The target is a bacterial transposase, or possibly a single domain of it. The site is a set of β-strands and nearby loops, where aromatic side chains lie among charged ones.

Target sequence: MLIEDYFQQVQMLLASSAIVKIFNLDCDRRGMYEGFIRGKIDFPDNSFLYFREFVYTEISIDRKMYSYQYMNSQKDLIFRYDNTEHHRKLNLPTFPHHKHDGSEDNVIKSDAPFLAEVLNEVKKILG

The binder is an antibody Fv, which starts as: VH: QVQLVQSGAEVKKPGASVKVSCKAFGYTFTDSLMHWVRQAPGQGLEWVGWIFPDRGFTNYAQKFQGRVTMTRDTSISTAYMELSRLRSDDTAVYYCARFYLRDEDLDIWGQGTMVTVSS VL: DIQMTQSPSSVSASVGDRVTIACRASESVFTDLNWYQQRPGKAPQLLIYAAKYLESGVPSRFSGSGSGTDFTLTINSLQPEDFATYYCQQDFDFDSTFGGGTKLEIK

Co-folded model of the target and the binder:
């Protein structure tokens, strides 16, 4: 798909999500099928999700770099998904995809979720 | 034996261009970003930009927009950085660098290429 | 661009001393902060990645801490080989920016 179509899909996902209080997107087109997207999403309990993606969209949605960080109202990390190669010594079966669960120190395997699945995880936490 | 080997030192006059090469060995060249970082004599490290060799997409520091061009030749696993309209304050060592891949212990930096710009 | 500020710009210390170097980001980089050591005439070498994890072969006298905007590199019991320049670097954003460096000199 065109990169602008992907950006619109992300915007529509956030605009239609019942748990999203407010969001801001920064979309940067770098080619017909490539670009950067950053977002900050505020939830009703004043928790927030910050995310970024460097993505190719020609054949599939291929996130070359991504991170999703969910924080409570006091800015404590609740979880983070990313595909940085920083935790190679842990030898996780999903490397470079990993999750920080409950703290930056607790690094475990990741299902490499997309934004929609991350929002569902936040929904479960919000109750 | 993962390594990055850069082209040799260059002496240029102001207004000229320079093109530095960086050949990758021992890993899949198209799987990771190639960064370029420079260091003027006695100064700190300055990020210039990166290229993703897969499709040749680039991201440049604002300071270098319009003067830097990064390219690659995937058939010889080589990245290039060209800096145009050279000024004396472009005198620096230019490094290429690639961040860690799976099962490797260290970031990999090239040996550096000294570019001297003098009249 | 995320601005990275290191302090101090230089430190004079003796072998056996404990030294701390601070790095501050202009906005949160979470834990995507690396520390590099550079000896004169050499390329930089990675010491610490993801704020606190030691790269292979780095002595345990080095440690990193922090998250968000404030980070610290600590060297316990300085050795002669530790006299070098140290840089922090963020790789959170798509631009990989460096701090201004901290030169560690023998007293």
């Amino acid at each position: 798909m065109l990169i602008e179509d992907y950006f619109q899909q992300v915007q529509m996902l956030l605009a239609s999500s019942a748990i999203v209080k407010i969001f801001n997107l920064d979309c940067d087109r770098r080619g017909m099928y490539e670009g950067f997207i950053r977002g900050k999403i505020d939830f009703p309990d004043n928790s927030f999700l910050y995310f970024r993606e460097f993505v190719y969209t020609e054949i599939s949605i291929d996130r070359k770099m991504y991170s999703y960080q969910y924080m409570n109202s006091q800015k404590d990390l609740i979880f983070r998904y990313d595909n940085t190669e920083h935790h190679r010594k842990l030898n996780l079966p999903t490397f470079p995809h990993h999750k920080h669960d409950g703290s930056e120190d607790n690094v475990i395997k990741s299902d490499a979720p997309f934004l929609a699945e991350v929002l569902n995880e936040v929904k479960k936490i919000l109750g | 034996q993962v390594q990055l080997v850069q082209s040799g030192a260059e002496v240029k006059k102001p207004g000229a261009s320079v093109k530095v090469s960086c050949k990758a060995f021992g890993y899949t060249f198209t799987d990771s970003l190639m960064h370029w970082v420079r260091q003027a004599p006695g100064q700190g490290l300055e990020w210039v930009g990166w290229i993703f060799p897969d499709r040749g997409f680039t991201n440049y520091a604002q300071k270098f927009q319009g003067r830097v061009t990064m390219t690659r030749d995937t058939s010889i696993s080589t990245a290039y950085m060209e800096l145009s309209r050279l000024r004396s304050d472009d005198t620096a060592v230019y490094y290429c660098a690639r961040f860690y891949l799976r099962d490797e212990d260290l970031d990999i930096w090239g040996q550096g290429t000294m570019v001297t710009v003098s009249s | 661009d995320i601005q990275m500020t290191q302090s101090p710009s230089s430190v004079s210390a003796s072998v056996g001393d404990r030294v701390t170097i601070a790095c501050r980001a202009s906005e949160s980089v979470f834990t995507d902060l690396n520390w590099y050591q550079q000896r004169p005439g050499k390329a930089p070498q990675l010491l610490i990645y993801a704020a606190k994890y030691l790269e292979s072969g780095v002595p345990s006298r080095f440690s990193g801490s922090g998250s968000g905007t404030d980070f610290t590199l600590t060297i316990n019991s300085l050795q002669p080989e530790d006299f070098a320049t140290y840089y922090c670097q963020q790789d959170f954003d798509f631009d990989s920016t460096f701090g201004g460096g901290t030169k560690l000199e023998i007293k």

Numbering runs sequentially along each chain. All structures and binding effects here are computed, not measured.

Following heavy-chain Trp50Asp/Arg102Leu, the target is predicted to be bound far worse than by the starting design. Trp50, in CDR-H2, rests against target Phe36 and Phe54, and Arg102, in CDR-H3, against target Phe95. The variant cannot be placed reliably. Putting a carboxylate beside two phenyl rings is a likely cost, though this trial does not separate the replacements.

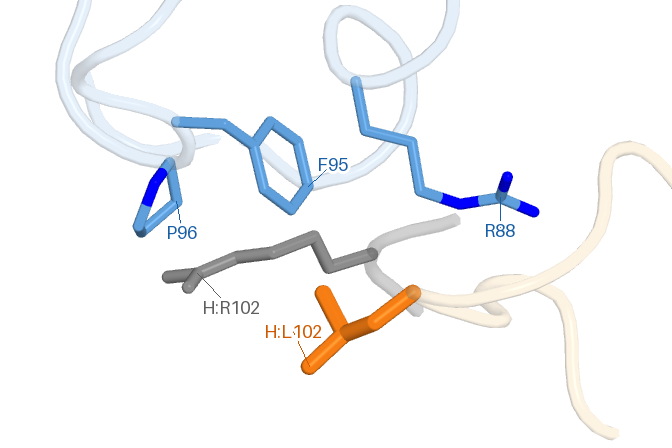
Heavy-chain Arg102Leu, with the old side chain gray, the new one orange, and target Arg88, Phe95 and Pro96 blue. These views use one predicted model apiece and draw its polar contacts as dashes; the text counts only contacts that most of the models share.

The next trial evaluates heavy-chain Phe52Val/Arg55Lys with light-chain Phe92Asn. This binder is expected to bind far more weakly than the start. In CDR-H2, Phe52 lies against target Phe54, Tyr56 and Lys64, while Arg55 forms salt bridges with target Glu34 and Glu58. Phe92, in CDR-L3, contacts target Tyr50 and Arg52. The new contacts are uncertain, but removing both rings plausibly sacrifices buried surface.

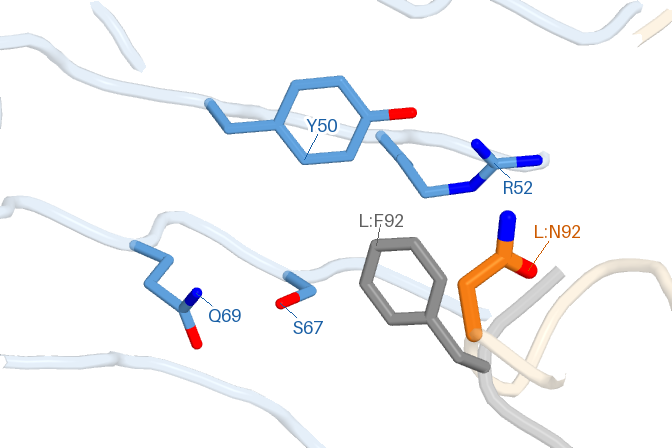
Light-chain Phe92Asn beside target Tyr50, Arg52, Ser67 and Gln69.

Introducing light-chain Asp91Leu/Phe92Asn/Phe94Trp sharply decreases predicted affinity. In the original CDR-L3, Asp91 hydrogen-bonds to target His86, and Phe94 sits among target Phe36, Arg38, Arg52, Glu53, Phe54 and Met65. Tryptophan may be too large for that space, but no dependable pose emerges, and Phe92Asn again removes a contacting ring.

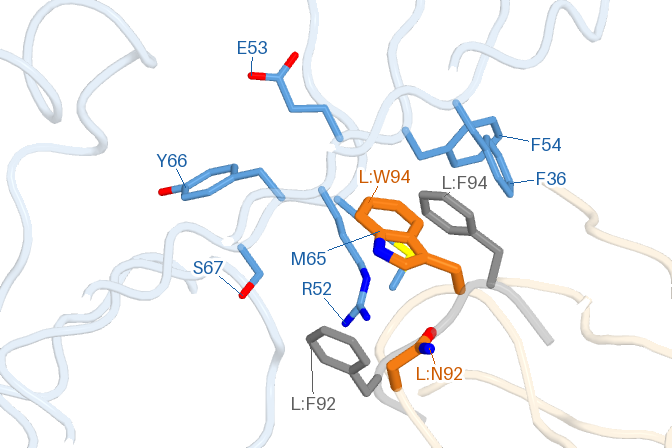
Light-chain Phe92Asn/Phe94Trp with target Phe36, Arg52, Phe54 and Met65.

Modelled binding by the variant with heavy-chain Tyr100Ile and light-chain Asp32Ile trails that of the start. Tyr100, in CDR-H3, only grazes target Glu85 and Arg88, whereas Asp32, in CDR-L1, forms a salt bridge with target Arg80. The variant's placement is uncertain, but isoleucine offers that arginine no polar partner, which may contribute.

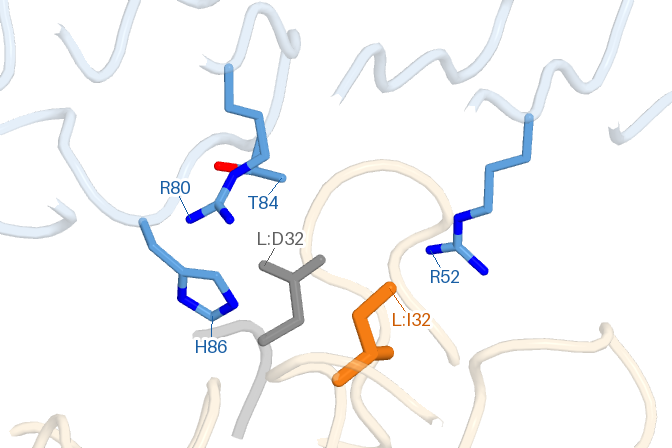
Light-chain Asp32Ile near target Arg52, Arg80, Thr84 and His86.

Following heavy-chain Tyr100Ser/Arg102Lys with light-chain Phe30Leu, the target is predicted to be bound about as well as by the start, which remains the best design so far. Ser100 makes no consistent contact, and Lys102 brushes target Asn83 and Glu85. In CDR-L1, Leu30 keeps the contacts with target Tyr50 and Gln69 and trades Met71 for Phe48. The pose moves: heavy-chain Leu101 reaches target Met65 and light-chain Thr31 hydrogen-bonds to target Gln69, while light-chain Phe92 loses a backbone hydrogen bond to target Arg52. Gains and losses may cancel.

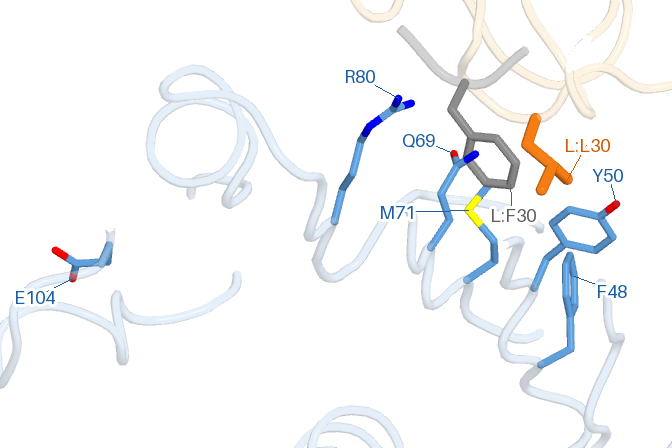
Light-chain Phe30Leu among target Phe48, Tyr50, Gln69 and Met71.

Heavy-chain Arg55Ala/Leu101Phe with light-chain Asp32Gly gives a binder computed to bind far more weakly than the start. Leu101 originally just skims target Glu85 and Arg88. No reliable pose is found, but alanine cannot keep the salt bridges to target Glu34 and Glu58, nor glycine the one to target Arg80, which probably matters.

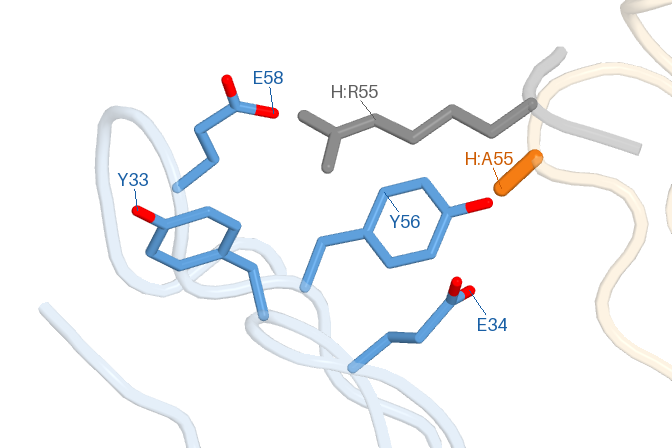
Heavy-chain Arg55Ala with target Tyr33, Glu34, Tyr56 and Glu58.

Introducing heavy-chain Leu33Phe with light-chain Tyr53Thr leaves predicted affinity essentially unchanged, and neither is kept. In CDR-H1, Phe33 packs against target Phe54 and Met65, where leucine hardly reached Met65. In CDR-L2, faint contacts with target His87, Glu104 and Asp105 shrink to Asp105 alone. The extra packing brings no evident net benefit in this pairing.

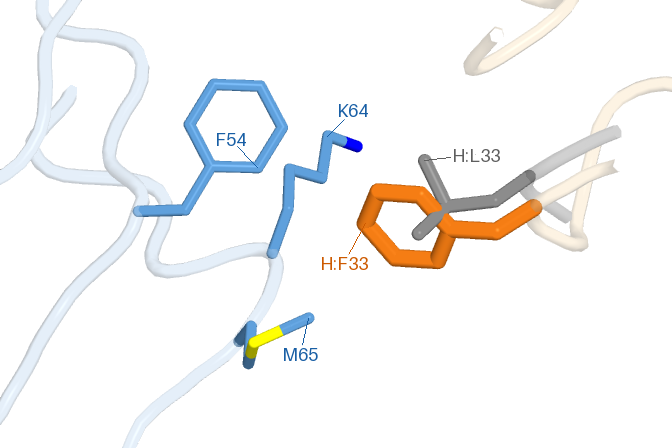
Heavy-chain Leu33Phe beside target Phe54, Lys64 and Met65.

Predicted binding by the variant with heavy-chain Trp50Arg/Tyr100Leu and light-chain Ala50Ser falls far behind that of the start. Ala50, in CDR-L2, originally touches target His86, and the variant has no trustworthy pose. As in the first trial, a charge replaces the indole facing target Phe36 and Phe54, making Trp50Arg the leading suspect.

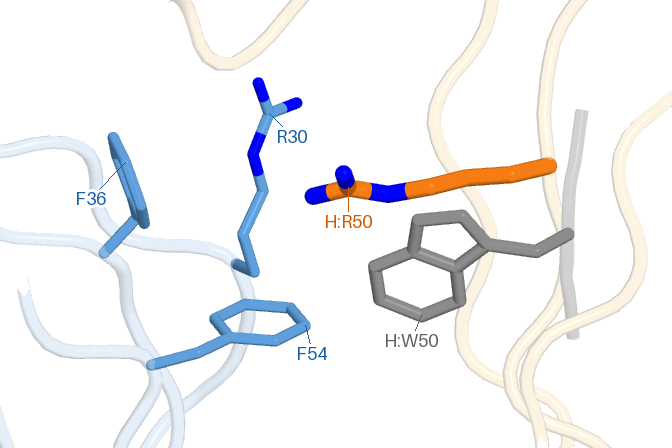
Heavy-chain Trp50Arg near target Arg30, Phe36 and Phe54.

Following heavy-chain Arg102Lys with light-chain Phe92Tyr, the target is expected to be bound better than by the start, and both replacements are carried forward. Lys102 leaves target Phe95 for light contact with Glu85 and Arg88. Tyr92 stays against target Arg52, without the earlier backbone hydrogen bond or target Tyr50 contact. The gain may arise elsewhere: heavy-chain Asp105 now forms a salt bridge with target Lys89, and light-chain Tyr53 hydrogen-bonds to target Asp105.

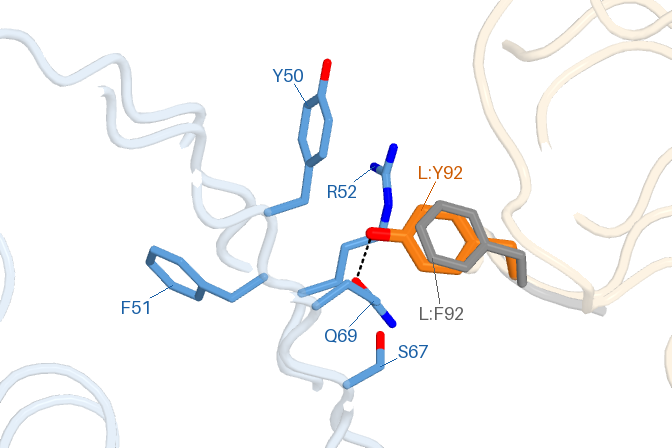
Light-chain Phe92Tyr with target Tyr50, Arg52, Ser67 and Gln69.

Heavy-chain Asp103Trp is evaluated alone, and this binder is predicted to bind more weakly than the best design so far. Both side chains at this CDR-H3 position scarcely touch target Arg88, so contacts do not explain the result. Losing a negative charge near the arginine is one possibility.

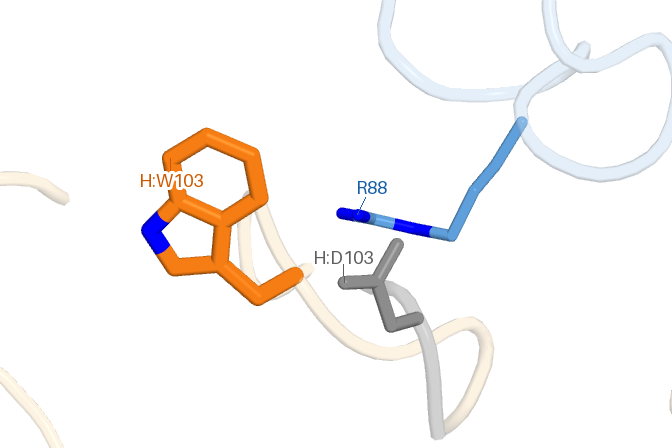
Heavy-chain Asp103Trp near target Arg88, with the old binder laid onto the new pose.

Introducing heavy-chain Trp50Ala/Tyr100Asn greatly decreases computed affinity. Beforehand, Trp50 covers target Phe36 and Phe54, and Tyr100 now leans on target His86; afterwards, the pose is unresolved. Alanine adds no charge, so loss of the large indole surface is the simplest explanation shared by the Trp50 variants.

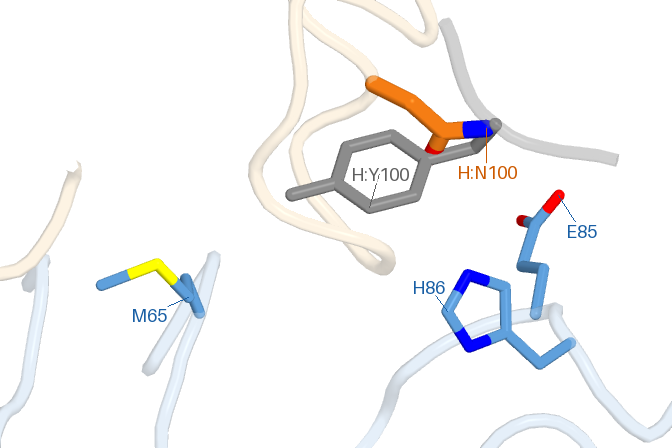
Heavy-chain Tyr100Asn beside target Met65, Glu85 and His86.

Predicted binding by the light-chain Asp32Tyr variant surpasses that of the best design so far, and the replacement is kept. The salt bridge to target Arg80 gives way to packing against Arg80 and Thr84, plus hydrogen bonds to target Ser67 and Asp82. Tyrosine seems to suit this polar patch by combining a broad ring with a hydroxyl, which neither isoleucine nor glycine offers.

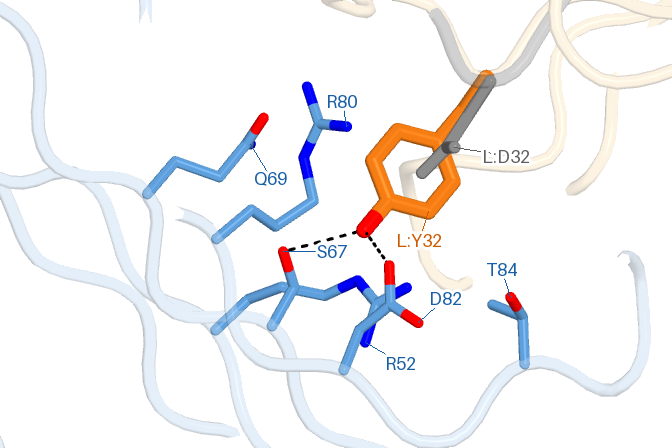
Light-chain Asp32Tyr among target Ser67, Arg80, Asp82 and Thr84.

Following heavy-chain Phe57Met/Asp103Arg/Glu104Gln, the target is predicted to be bound worse than by the best design so far. In CDR-H2, Met57 retains contact with target Arg30, Glu34, Phe36 and Phe54 but loses Tyr56. Where both acids only grazed target Arg88, Arg103 makes a backbone hydrogen bond to target His86, and Gln104 hydrogen-bonds to target Arg52 and meets Met65 and Thr84. Despite other new contacts, heavy-chain Asp54 loses its salt bridge to target Lys64, and heavy-chain Leu101 and Lys102 lose backbone hydrogen bonds to target Arg88. A more positive CDR-H3 may suit these target arginines poorly.

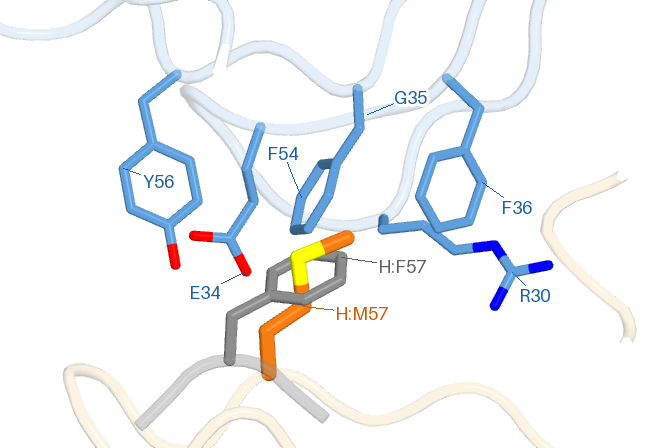
Heavy-chain Phe57Met with target Arg30, Glu34, Phe36, Phe54 and Tyr56.

Heavy-chain Arg55His/Phe57Leu with light-chain Phe30Arg gives a binder expected to bind far more weakly than the best design so far. It has no settled pose. Histidine is unlikely to preserve the salt bridges to target Glu34 and Glu58, and Arg30 of the light chain brings a charge where a ring lay against target Tyr50, Gln69 and Met71. Either could contribute.

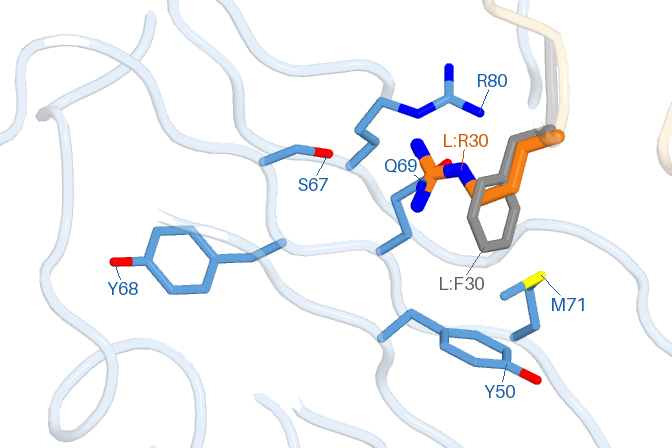
Light-chain Phe30Arg near target Tyr50, Gln69, Met71 and Arg80, with the variant laid onto the earlier design's pose.

Introducing heavy-chain Phe57Ile with light-chain Phe30Leu/Asp91His increases predicted affinity, and all three are kept. Each touches less of the target: Ile57 retains target Arg30 and Glu34, Leu30 retains target Tyr50 and Gln69, and His91 brushes target Arg52 but no longer His86. Elsewhere, heavy-chain Arg55 and Leu101 gain packing against target Glu34 and Met65, respectively, and heavy-chain Lys102 pairs backbones with target Glu85. Polar links to target Lys64, Arg30 and Arg88 are lost. The benefit may come from this resettling, and cannot be assigned to one replacement.

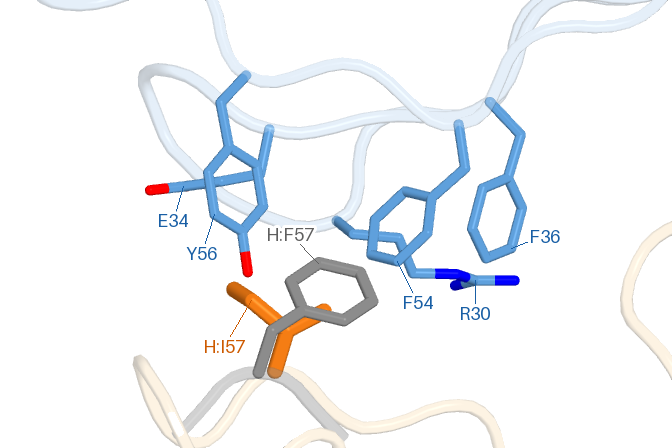
Heavy-chain Phe57Ile beside target Arg30, Glu34, Phe36, Phe54 and Tyr56.

The best design overall carries heavy-chain Phe57Ile/Arg102Lys and light-chain Phe30Leu/Asp32Tyr/Asp91His/Phe92Tyr. It is predicted to bind far better than the start, through a confidently modelled interface.

Final sequence: VH: QVQLVQSGAEVKKPGASVKVSCKAFGYTFTDSLMHWVRQAPGQGLEWVGWIFPDRGITNYAQKFQGRVTMTRDTSISTAYMELSRLRSDDTAVYYCARFYLKDEDLDIWGQGTMVTVSS VL: DIQMTQSPSSVSASVGDRVTIACRASESVLTYLNWYQQRPGKAPQLLIYAAKYLESGVPSRFSGSGSGTDFTLTINSLQPEDFATYYCQQHYDFDSTFGGGTKLEIK

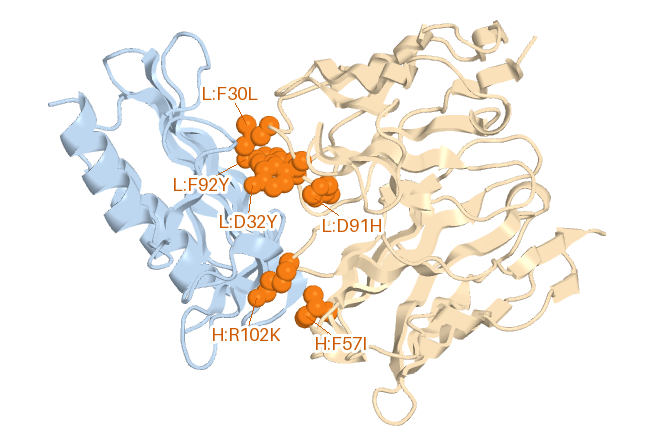
The whole final complex, with the target pale blue, the binder pale orange and side chains that differ from the start as orange spheres.

The predictions favor aromatic cover for target Phe36, Phe54 and Tyr56, supplied by heavy-chain Trp50 and Phe52 and light-chain Phe94. They also favor heavy-chain Arg55 opposite target Glu34 and Glu58, and a ring at light-chain position 92 against target Arg52. These preferences are inferred from combined replacements. The only isolated gain is light-chain Tyr32, which in the final model packs against target Arg52 and hydrogen-bonds to target Ser67.

Acidic side chains appear to suit heavy-chain positions 103 and 104, which end in salt bridges with target Arg88 and Arg52. Smaller hydrophobic residues can serve at heavy-chain position 57 and light-chain position 30. The predictions argue against small or charged residues in place of heavy-chain Trp50, replacing heavy-chain Arg55, asparagine at light-chain position 92, and removing the acid at heavy-chain position 103.